# Tuning a nanobody against a DNA ligase BRCT domain

The target was the BRCT domain of Lactobacillus gasseri DNA ligase: APDNFFKEKTVVLTGKLSDFTRSEFTKKLQDLGAKVTGSVSKKTDYLIYGADAGSKKDKAEKLQVPMLTEQEAIAKIEK

The starting binder was this nanobody (VHH): DVQLVESGGGLVQAGGSLRLSCAASGFTSDVIYEYWGRQAPGKGREWVSGINVRKGRAAYASSVKGRFTISRDNAKNTLYLQMNNLKPEDTALYYCARVEELRDGSWKAYWGQGTQVTVSS

Backbone model:
Amino acid sequence: APDNFFKEKTVVLTGKLSDFTRSEFTKKLQDLGAKVTGSVSKKTDYLIYGADAGSKKDKAEKLQVPMLTEQEAIAKIEK
Amino acid sequence: DVQLVESGGGLVQAGGSLRLSCAASGFTSDVIYEYWGRQAPGKGREWVSGINVRKGRAAYASSVKGRFTISRDNAKNTLYLQMNNLKPEDTALYYCARVEELRDGSWKAYWGQGTQVTVSS
Repeated sequence: APDNFFKEKTVVLTGKLSDFTRSEFTKKLQDLGAKVTGSVSKKTDYLIYGADAGSKKDKAEKLQVPMLTEQEAIAKIEK
Repeated sequence: DVQLVESGGGLVQAGGSLRLSCAASGFTSDVIYEYWGRQAPGKGREWVSGINVRKGRAAYASSVKGRFTISRDNAKNTLYLQMNNLKPEDTALYYCARVEELRDGSWKAYWGQGTQVTVSS
């Protein structure tokens, strides 16, 4: 199986993305083997966020979930 | 065969400038996004600057904003990074990357091997 940053990771995608639609980005993350969920929890490996991220970004901060901007996440895609 | 080849790296004194190039060849699909990343010794990869080719929009990491300028020459299929006012903390392997949309609507990313930039104090 391909080795990549997002394989078997639980990821939440939130806010307004500037370079891709949320649908496009979600599909790519799922193709890489990530589980994309709608809620932030302590089991979330990464929050990926765009503009106007709102309460999910606040929750990720409180739970100390690592956060990546859309562009930072793109740079972690290894395939 | 598709290929991304970076050039223009080197040793430069702090405060100096370099211009990086990334020549793309062999690609037949539509490019939708291109970017520069960097990796310093012992650190993870960091996004530096990117161009949304479809929208014509550039963006920059906060650490380089105002000092670096990304641009693209469509005729030469070449991506550039003009780096001004370089600092020792800019020392890294700089690589370009290209995102294409495939016919089935999925997208695929490609990377070059990188070019080393070393900024001396």

Every structure and outcome here was computed from models of the complex, not measured. Residues are numbered sequentially along each chain, without an antibody scheme.

The site combined the target's hydrophobic F20, F25, I74, A75 and I77 with polar and charged neighbours, including S18, D19, E24, K28 and E78. In the starting model, the binder's CDR1 lay against target F20 and I74, CDR2 hydrogen-bonded to S18 and D19, and CDR3 covered F20, F25, K28 and I77. Binder framework residue R45 formed a salt bridge with target E78.

All swaps were in the binder, and each variant was built on the parent sequence, meaning the best design up to that point.

## The hydrophobic patch and the target's S18–D19 loop

R54N+W107Y, when placed in the parent sequence, shifted predicted binding sharply for the worse. In CDR3, W107 had rested against target F20, F25, K28 and I77, while R54 in CDR2 only grazed target E24. The variant could not be placed reliably on the target. A smaller ring with a polar hydroxyl may have suited that greasy patch poorly, but the two swaps could not be judged separately.

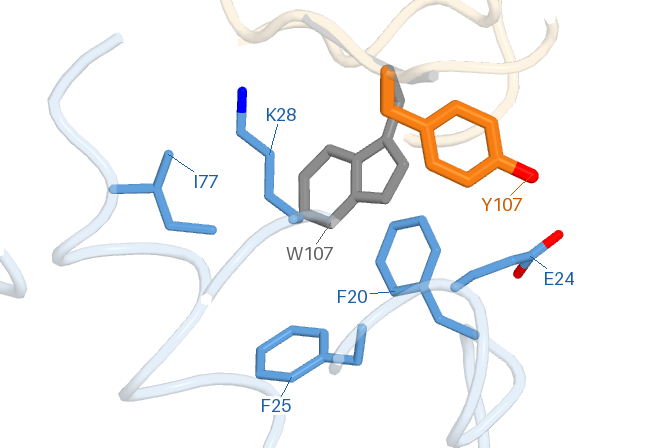
W107Y overlaid on the parent pose near target F20, F25, K28 and I77, with the old side chain gray, the new one orange and target residues blue. The close-ups each come from a single predicted structure, whose polar contacts are dashed; a bond that most other predictions lack is treated as absent in the text.

The binder bearing K55T was predicted to underperform the parent sequence. K55 in CDR2 had donated a hydrogen bond to the backbone of target S18. The variant had no dependable pose, and threonine was probably too short to make the same bond.

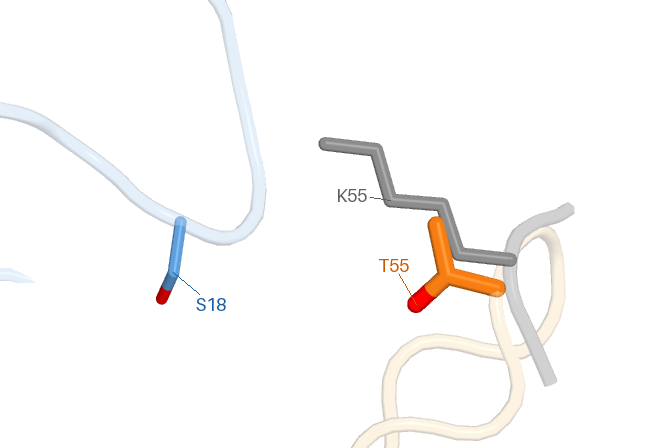
K55T beside target S18.

After Y35T+N52T, the binder was expected to hold the target far more loosely than the parent sequence did. Y35 in CDR1 had covered target I74 and A75, and N52 in CDR2 had hydrogen-bonded to target D19, including its backbone. No convincing complex emerged, which could reflect lost hydrophobic cover, lost polar geometry or both.

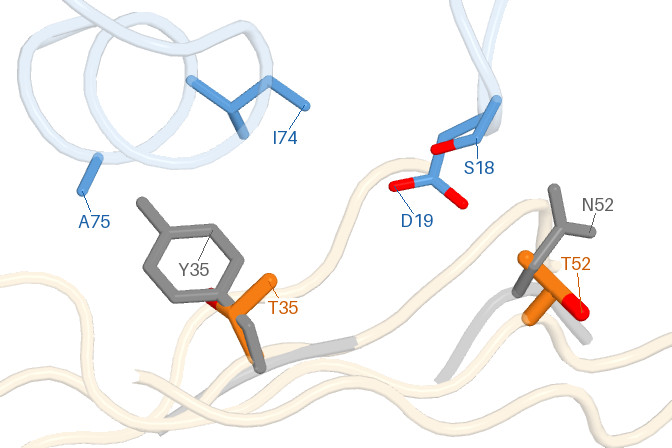
Y35T+N52T overlaid on the parent pose, with target S18, D19, I74 and A75.

## CDR3 and CDR2 on the target's helices and loops

Placing A109V in the parent sequence shifted predicted binding favorably, and the swap was carried forward. This CDR3 alanine had only brushed target K79, whereas valine packed against both I77 and K79. Its branched side chain plausibly filled spare room beside the isoleucine and the lysine's hydrocarbon stem. Binder W107 also traded target I77 for E24 and I74, and framework W111 let go of target K79.

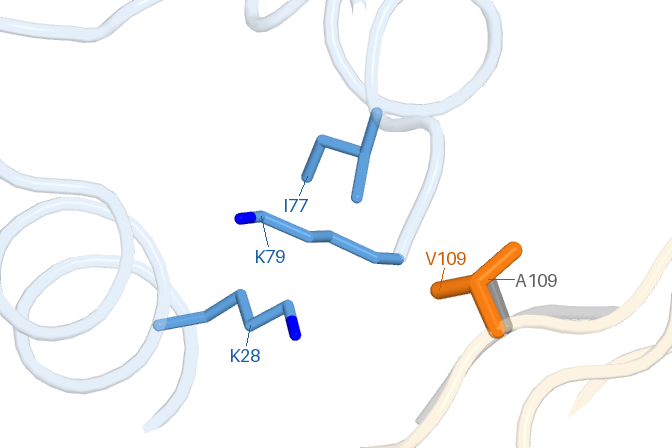
A109V among target K28, I77 and K79.

The variant carrying K55P fell far short of the parent sequence in the predictions and had no trustworthy placement. Proline could not replace the lysine's hydrogen bond to the target S18 backbone, and its rigid ring may also have distorted CDR2.

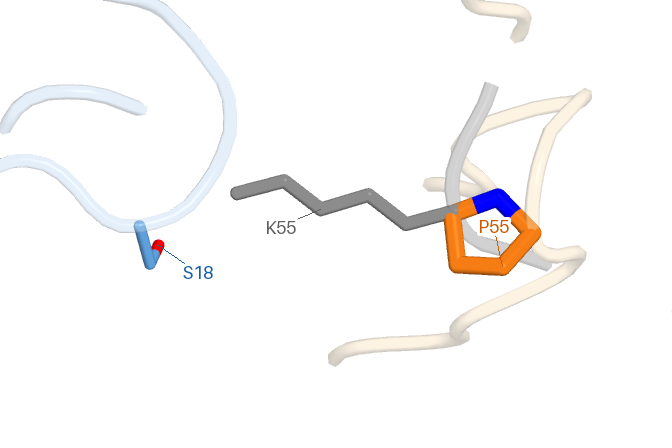
K55P superimposed on the parent pose near target S18.

After D104S+W107F, the modelled binder held the target much more tightly than the parent sequence did, and both CDR3 swaps were kept. F107 retained the tryptophan's contacts with target F20, E24, F25, K28 and I74, reached I77 as well, and made a backbone hydrogen bond to K28. Position 104 went from no stable contact to a light touch on target K27.

Elsewhere, binder Y33 gained a hydrogen bond to target D19, while binder V99 and S106 settled against target F20 and K27, respectively. Binder E101 no longer sat near the like-charged target E24, although binder R45 lost a backbone hydrogen bond to target K76. The compact phenyl ring may have let the loop seat better, but this variant alone could not divide the credit.

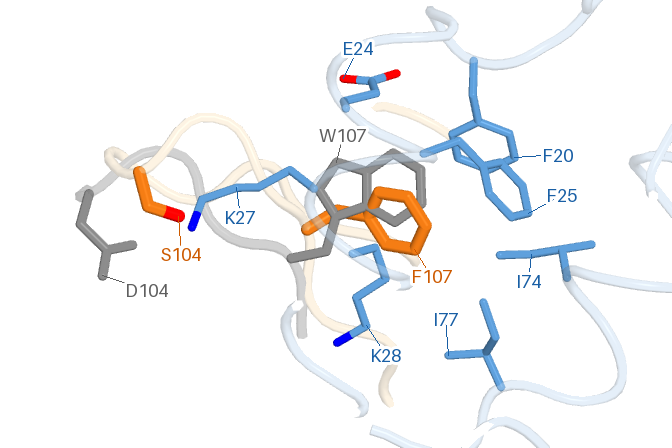
D104S+W107F with target F20, E24, F25, K27, K28, I74 and I77.

K108T, introduced into this new parent sequence, moved predicted binding strongly in the unfavorable direction. K108 in CDR3 had made only glancing contact with target K28 and K79, yet the variant lacked a reliable pose. The contacts did not explain so large a loss.

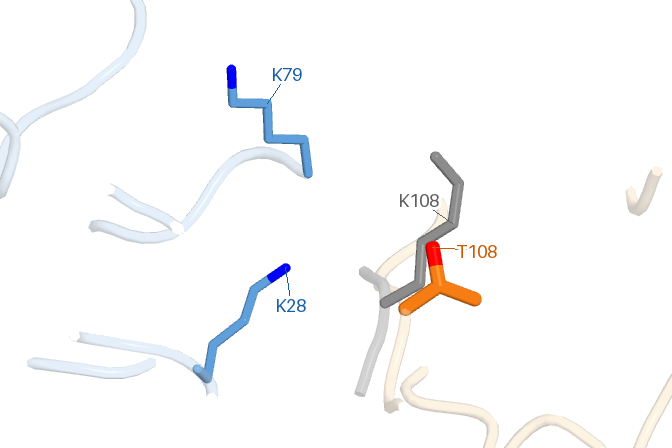
K108T overlaid on the parent pose, with target K28 and K79.

The binder bearing S104W+S106Q underperformed the parent sequence in the models. W104 found no lasting contact where serine had skimmed target K27. Q106 still leaned on K27 but lacked the hydrogen bond from S106 to target D31, perhaps because glutamine was too long for that spacing. Binder V109 also lost target K79, and a hydrogen bond to target D19 passed from binder Y33 to N52. Either swap could have contributed.

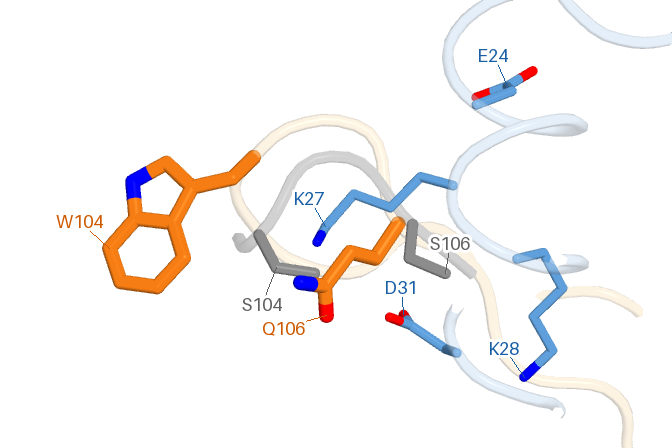
S104W+S106Q near target E24, K27, K28 and D31.

With K55I, the predicted grip on the target was far looser than that of the parent sequence, and no clear binding mode remained. Isoleucine offered hydrocarbon bulk but no side-chain donor for the target S18 backbone. Together with threonine and proline, it suggested that this position needed lysine's reach and polar tip.

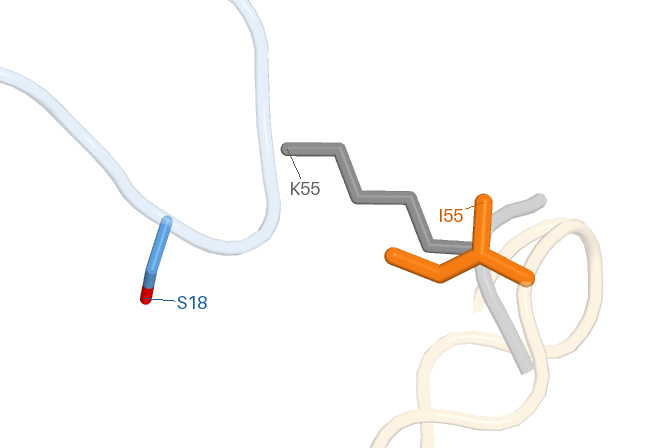
K55I superimposed on the parent pose beside target S18.

## Around the target's K27, D31 and I74

S106G, when placed in the parent sequence, weakened predicted binding greatly. Glycine gave up the hydrogen bond to target D31 and the packing against K27, leaving only faint contact with E24 and K27. Farther away, binder R45 lost its packing and salt bridge with target E78. A more flexible CDR3 may therefore have unsettled the wider interface.

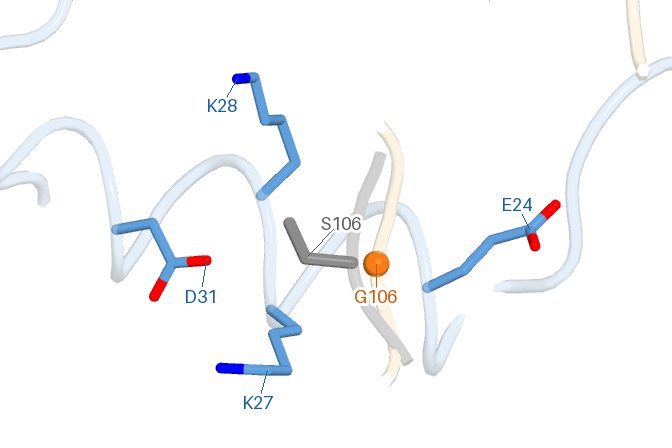
S106G with target E24, K27, K28 and D31.

The S106Y variant was computed to do worse than the parent sequence. Tyrosine preserved the packing against target K27 but not the bond to D31, and binder F107 and V109 lost target I77 and K79, respectively. A hydroxyl at the end of a large ring apparently could not stand in for one close to the backbone.

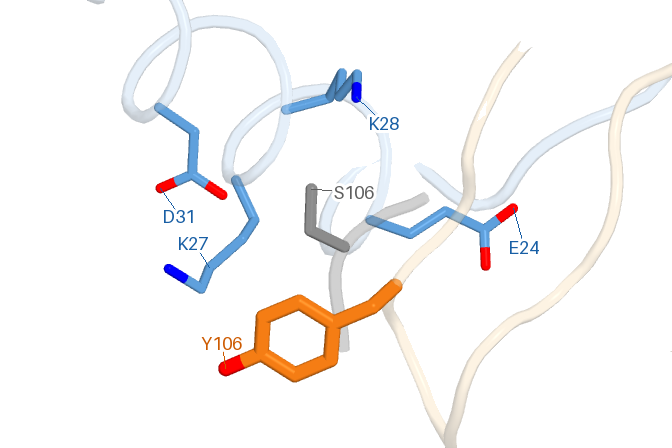
S106Y beside target E24, K27, K28 and D31.

After Y35M, the binder was predicted to hold on more tightly than the parent sequence, so this swap was carried forward. Tyrosine had contacted target I74 and A75 and, in this parent, hydrogen-bonded to the I74 backbone. Methionine kept only the I74 packing. Meanwhile, binder W111 gained contact with target A75, binder R45 stopped packing against target E78, and binder N52 took over a hydrogen bond to target D19 from Y33.

The local contacts did not account for the gain, though a flexible hydrophobic side chain may have helped its neighbours settle. The same D19 exchange had appeared in the weaker variants at position 106, making it an unlikely explanation on its own.

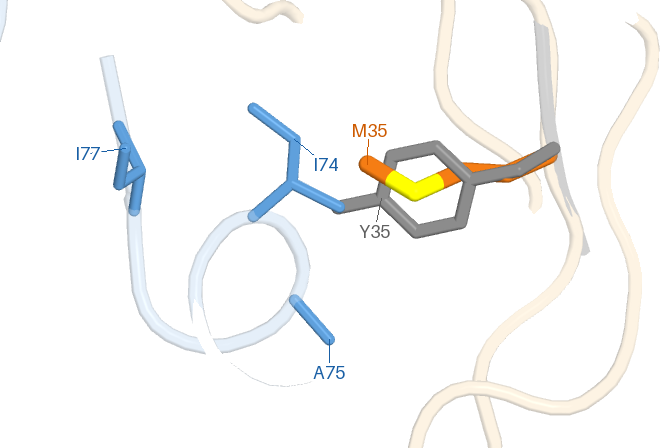
Y35M next to target I74, A75 and I77.

## CDR1 and CDR3 around the target's F20 and adjoining helix

Putting Y33E into the parent sequence shifted modelled binding steeply downward, with no credible pose. Y33 in CDR1 had lain against target D19 and F20. Glutamate removed that aromatic surface and would have brought a negative charge close to D19, and both effects probably hurt.

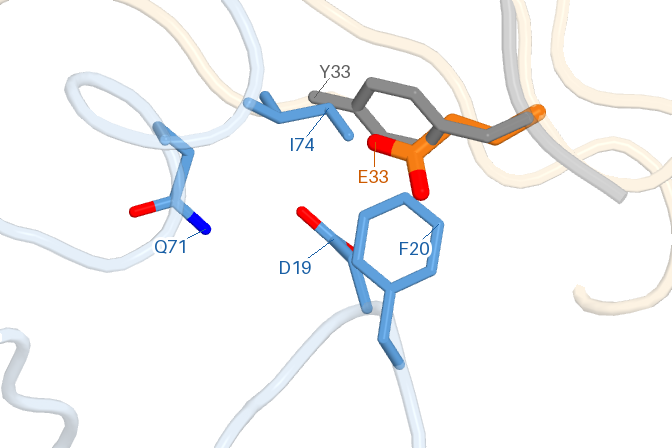
Y33E overlaid on the parent pose, with target D19, F20, Q71 and I74.

The binder bearing S106K was predicted to trail the parent sequence by a wide margin and could not be positioned with confidence. Serine had packed against target K27 while bonding to D31. Lysine could in principle pair with that aspartate, but its length and the nearby positive charges of target K27 and K28 likely counted against it.

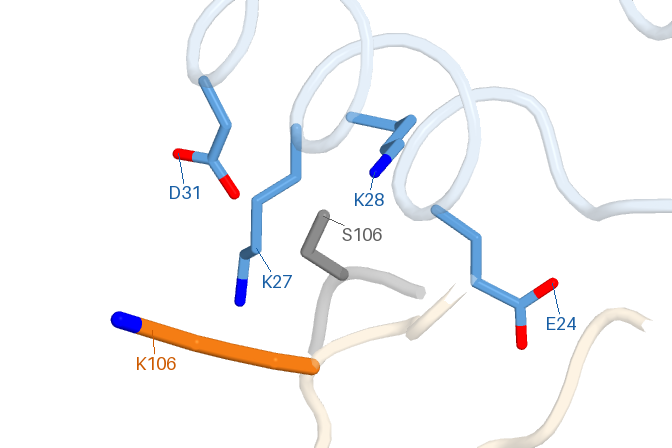
S106K near target E24, K27, K28 and D31.

After F107W, the computed hold on the target was looser than that of the parent sequence. Tryptophan kept target F20, E24, K28 and I74 and the backbone hydrogen bond to K28, but touched F25 in place of I77. Binder I32 and V99 both came off target F20, while new packing appeared around target I74 and A75. This reversal isolated position 107 and supported a contribution from phenylalanine to the earlier gain, possibly because it left neighbours room to reach F20.

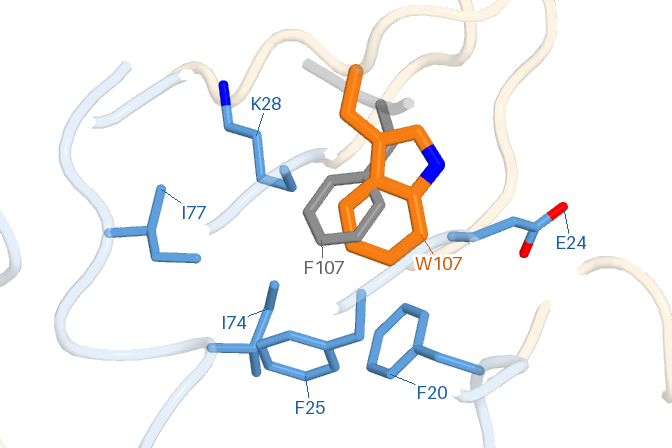
F107W among target F20, E24, F25, K28, I74 and I77.

F107Y+V109E, when placed in the parent sequence, caused a large unfavorable shift in predicted binding and left no well-defined complex. F107 had sat against target F20, I74 and I77, and V109 against I77 and K79. Both swaps brought polar groups to largely nonpolar contacts. The cost of burying them may have outweighed any attraction between glutamate and target K79, though neither swap was tested alone.

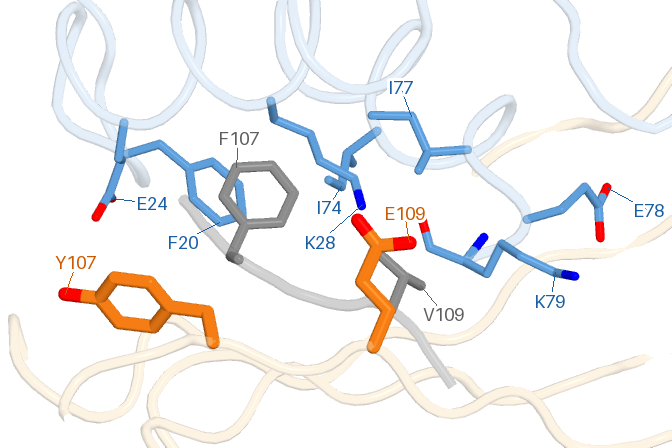
F107Y+V109E superimposed on the parent pose near target F20, K28, I74, I77, E78 and K79.

The variant carrying F107E performed far below the parent sequence in the predictions, again without a reliable placement. Glutamate removed the ring that had spanned target F20, I74 and I77. It would also have put a negative charge in a hydrophobic spot beside target E24, a likely double penalty.

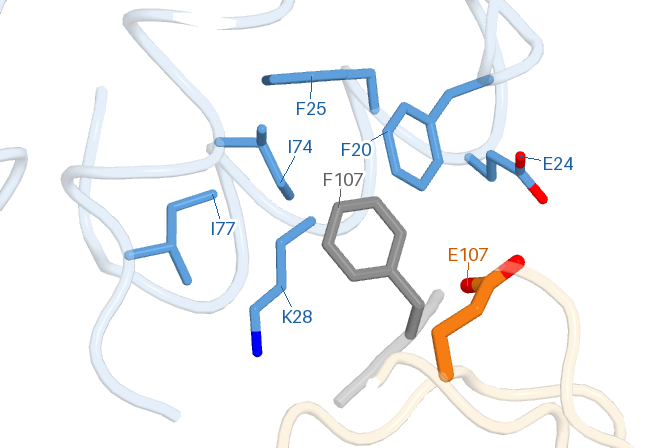
F107E overlaid on the parent pose, with target F20, E24, F25, K28, I74 and I77.

## The whole interface

The best design carried Y35M+D104S+W107F+A109V. Its interface was modelled with confidence, and its predicted binding was far better than that of the starting nanobody.

Its sequence was: DVQLVESGGGLVQAGGSLRLSCAASGFTSDVIYEMWGRQAPGKGREWVSGINVRKGRAAYASSVKGRFTISRDNAKNTLYLQMNNLKPEDTALYYCARVEELRSGSFKVYWGQGTQVTVSS

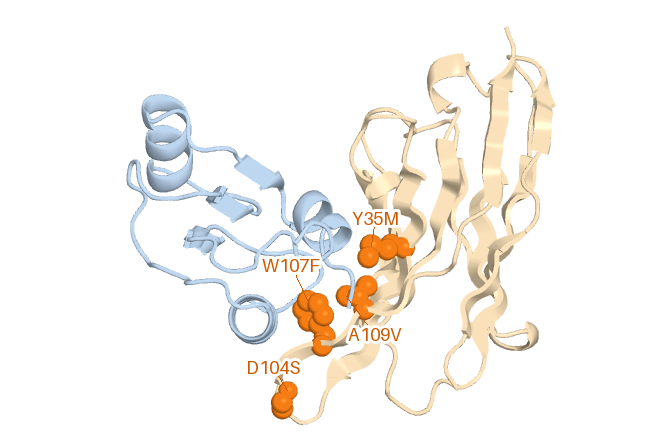
The final complex, with the target pale blue, the binder pale orange and the side chains changed by Y35M+D104S+W107F+A109V as orange spheres.

The predictions favored a binder that covered the target's F20, I74 and I77 with well-fitting hydrophobic side chains. At binder position 107, phenylalanine did better than the larger tryptophan, while at 109 valine did better than the smaller alanine. Methionine was preferred to tyrosine at 35, and the ring of Y33 was worth keeping beside target D19 and F20.

Around that core, the models favored polar side chains of a particular length. Serine at binder position 106, which bonded to target D31, beat every replacement tried. Lysine was preferred at 55 and 108, although neither showed a firm contact in the final model. Binder N52 bonded to target S18 and D19, and binder R45 and R54 formed salt bridges with target E78 and E24, respectively, but their individual contributions were never isolated.

The predictions argued against acidic side chains at binder positions 33 and 107, against either glycine or extra bulk at 106, and against shortening K55. Tyrosine at 107 also looked risky, though it appeared only alongside other swaps.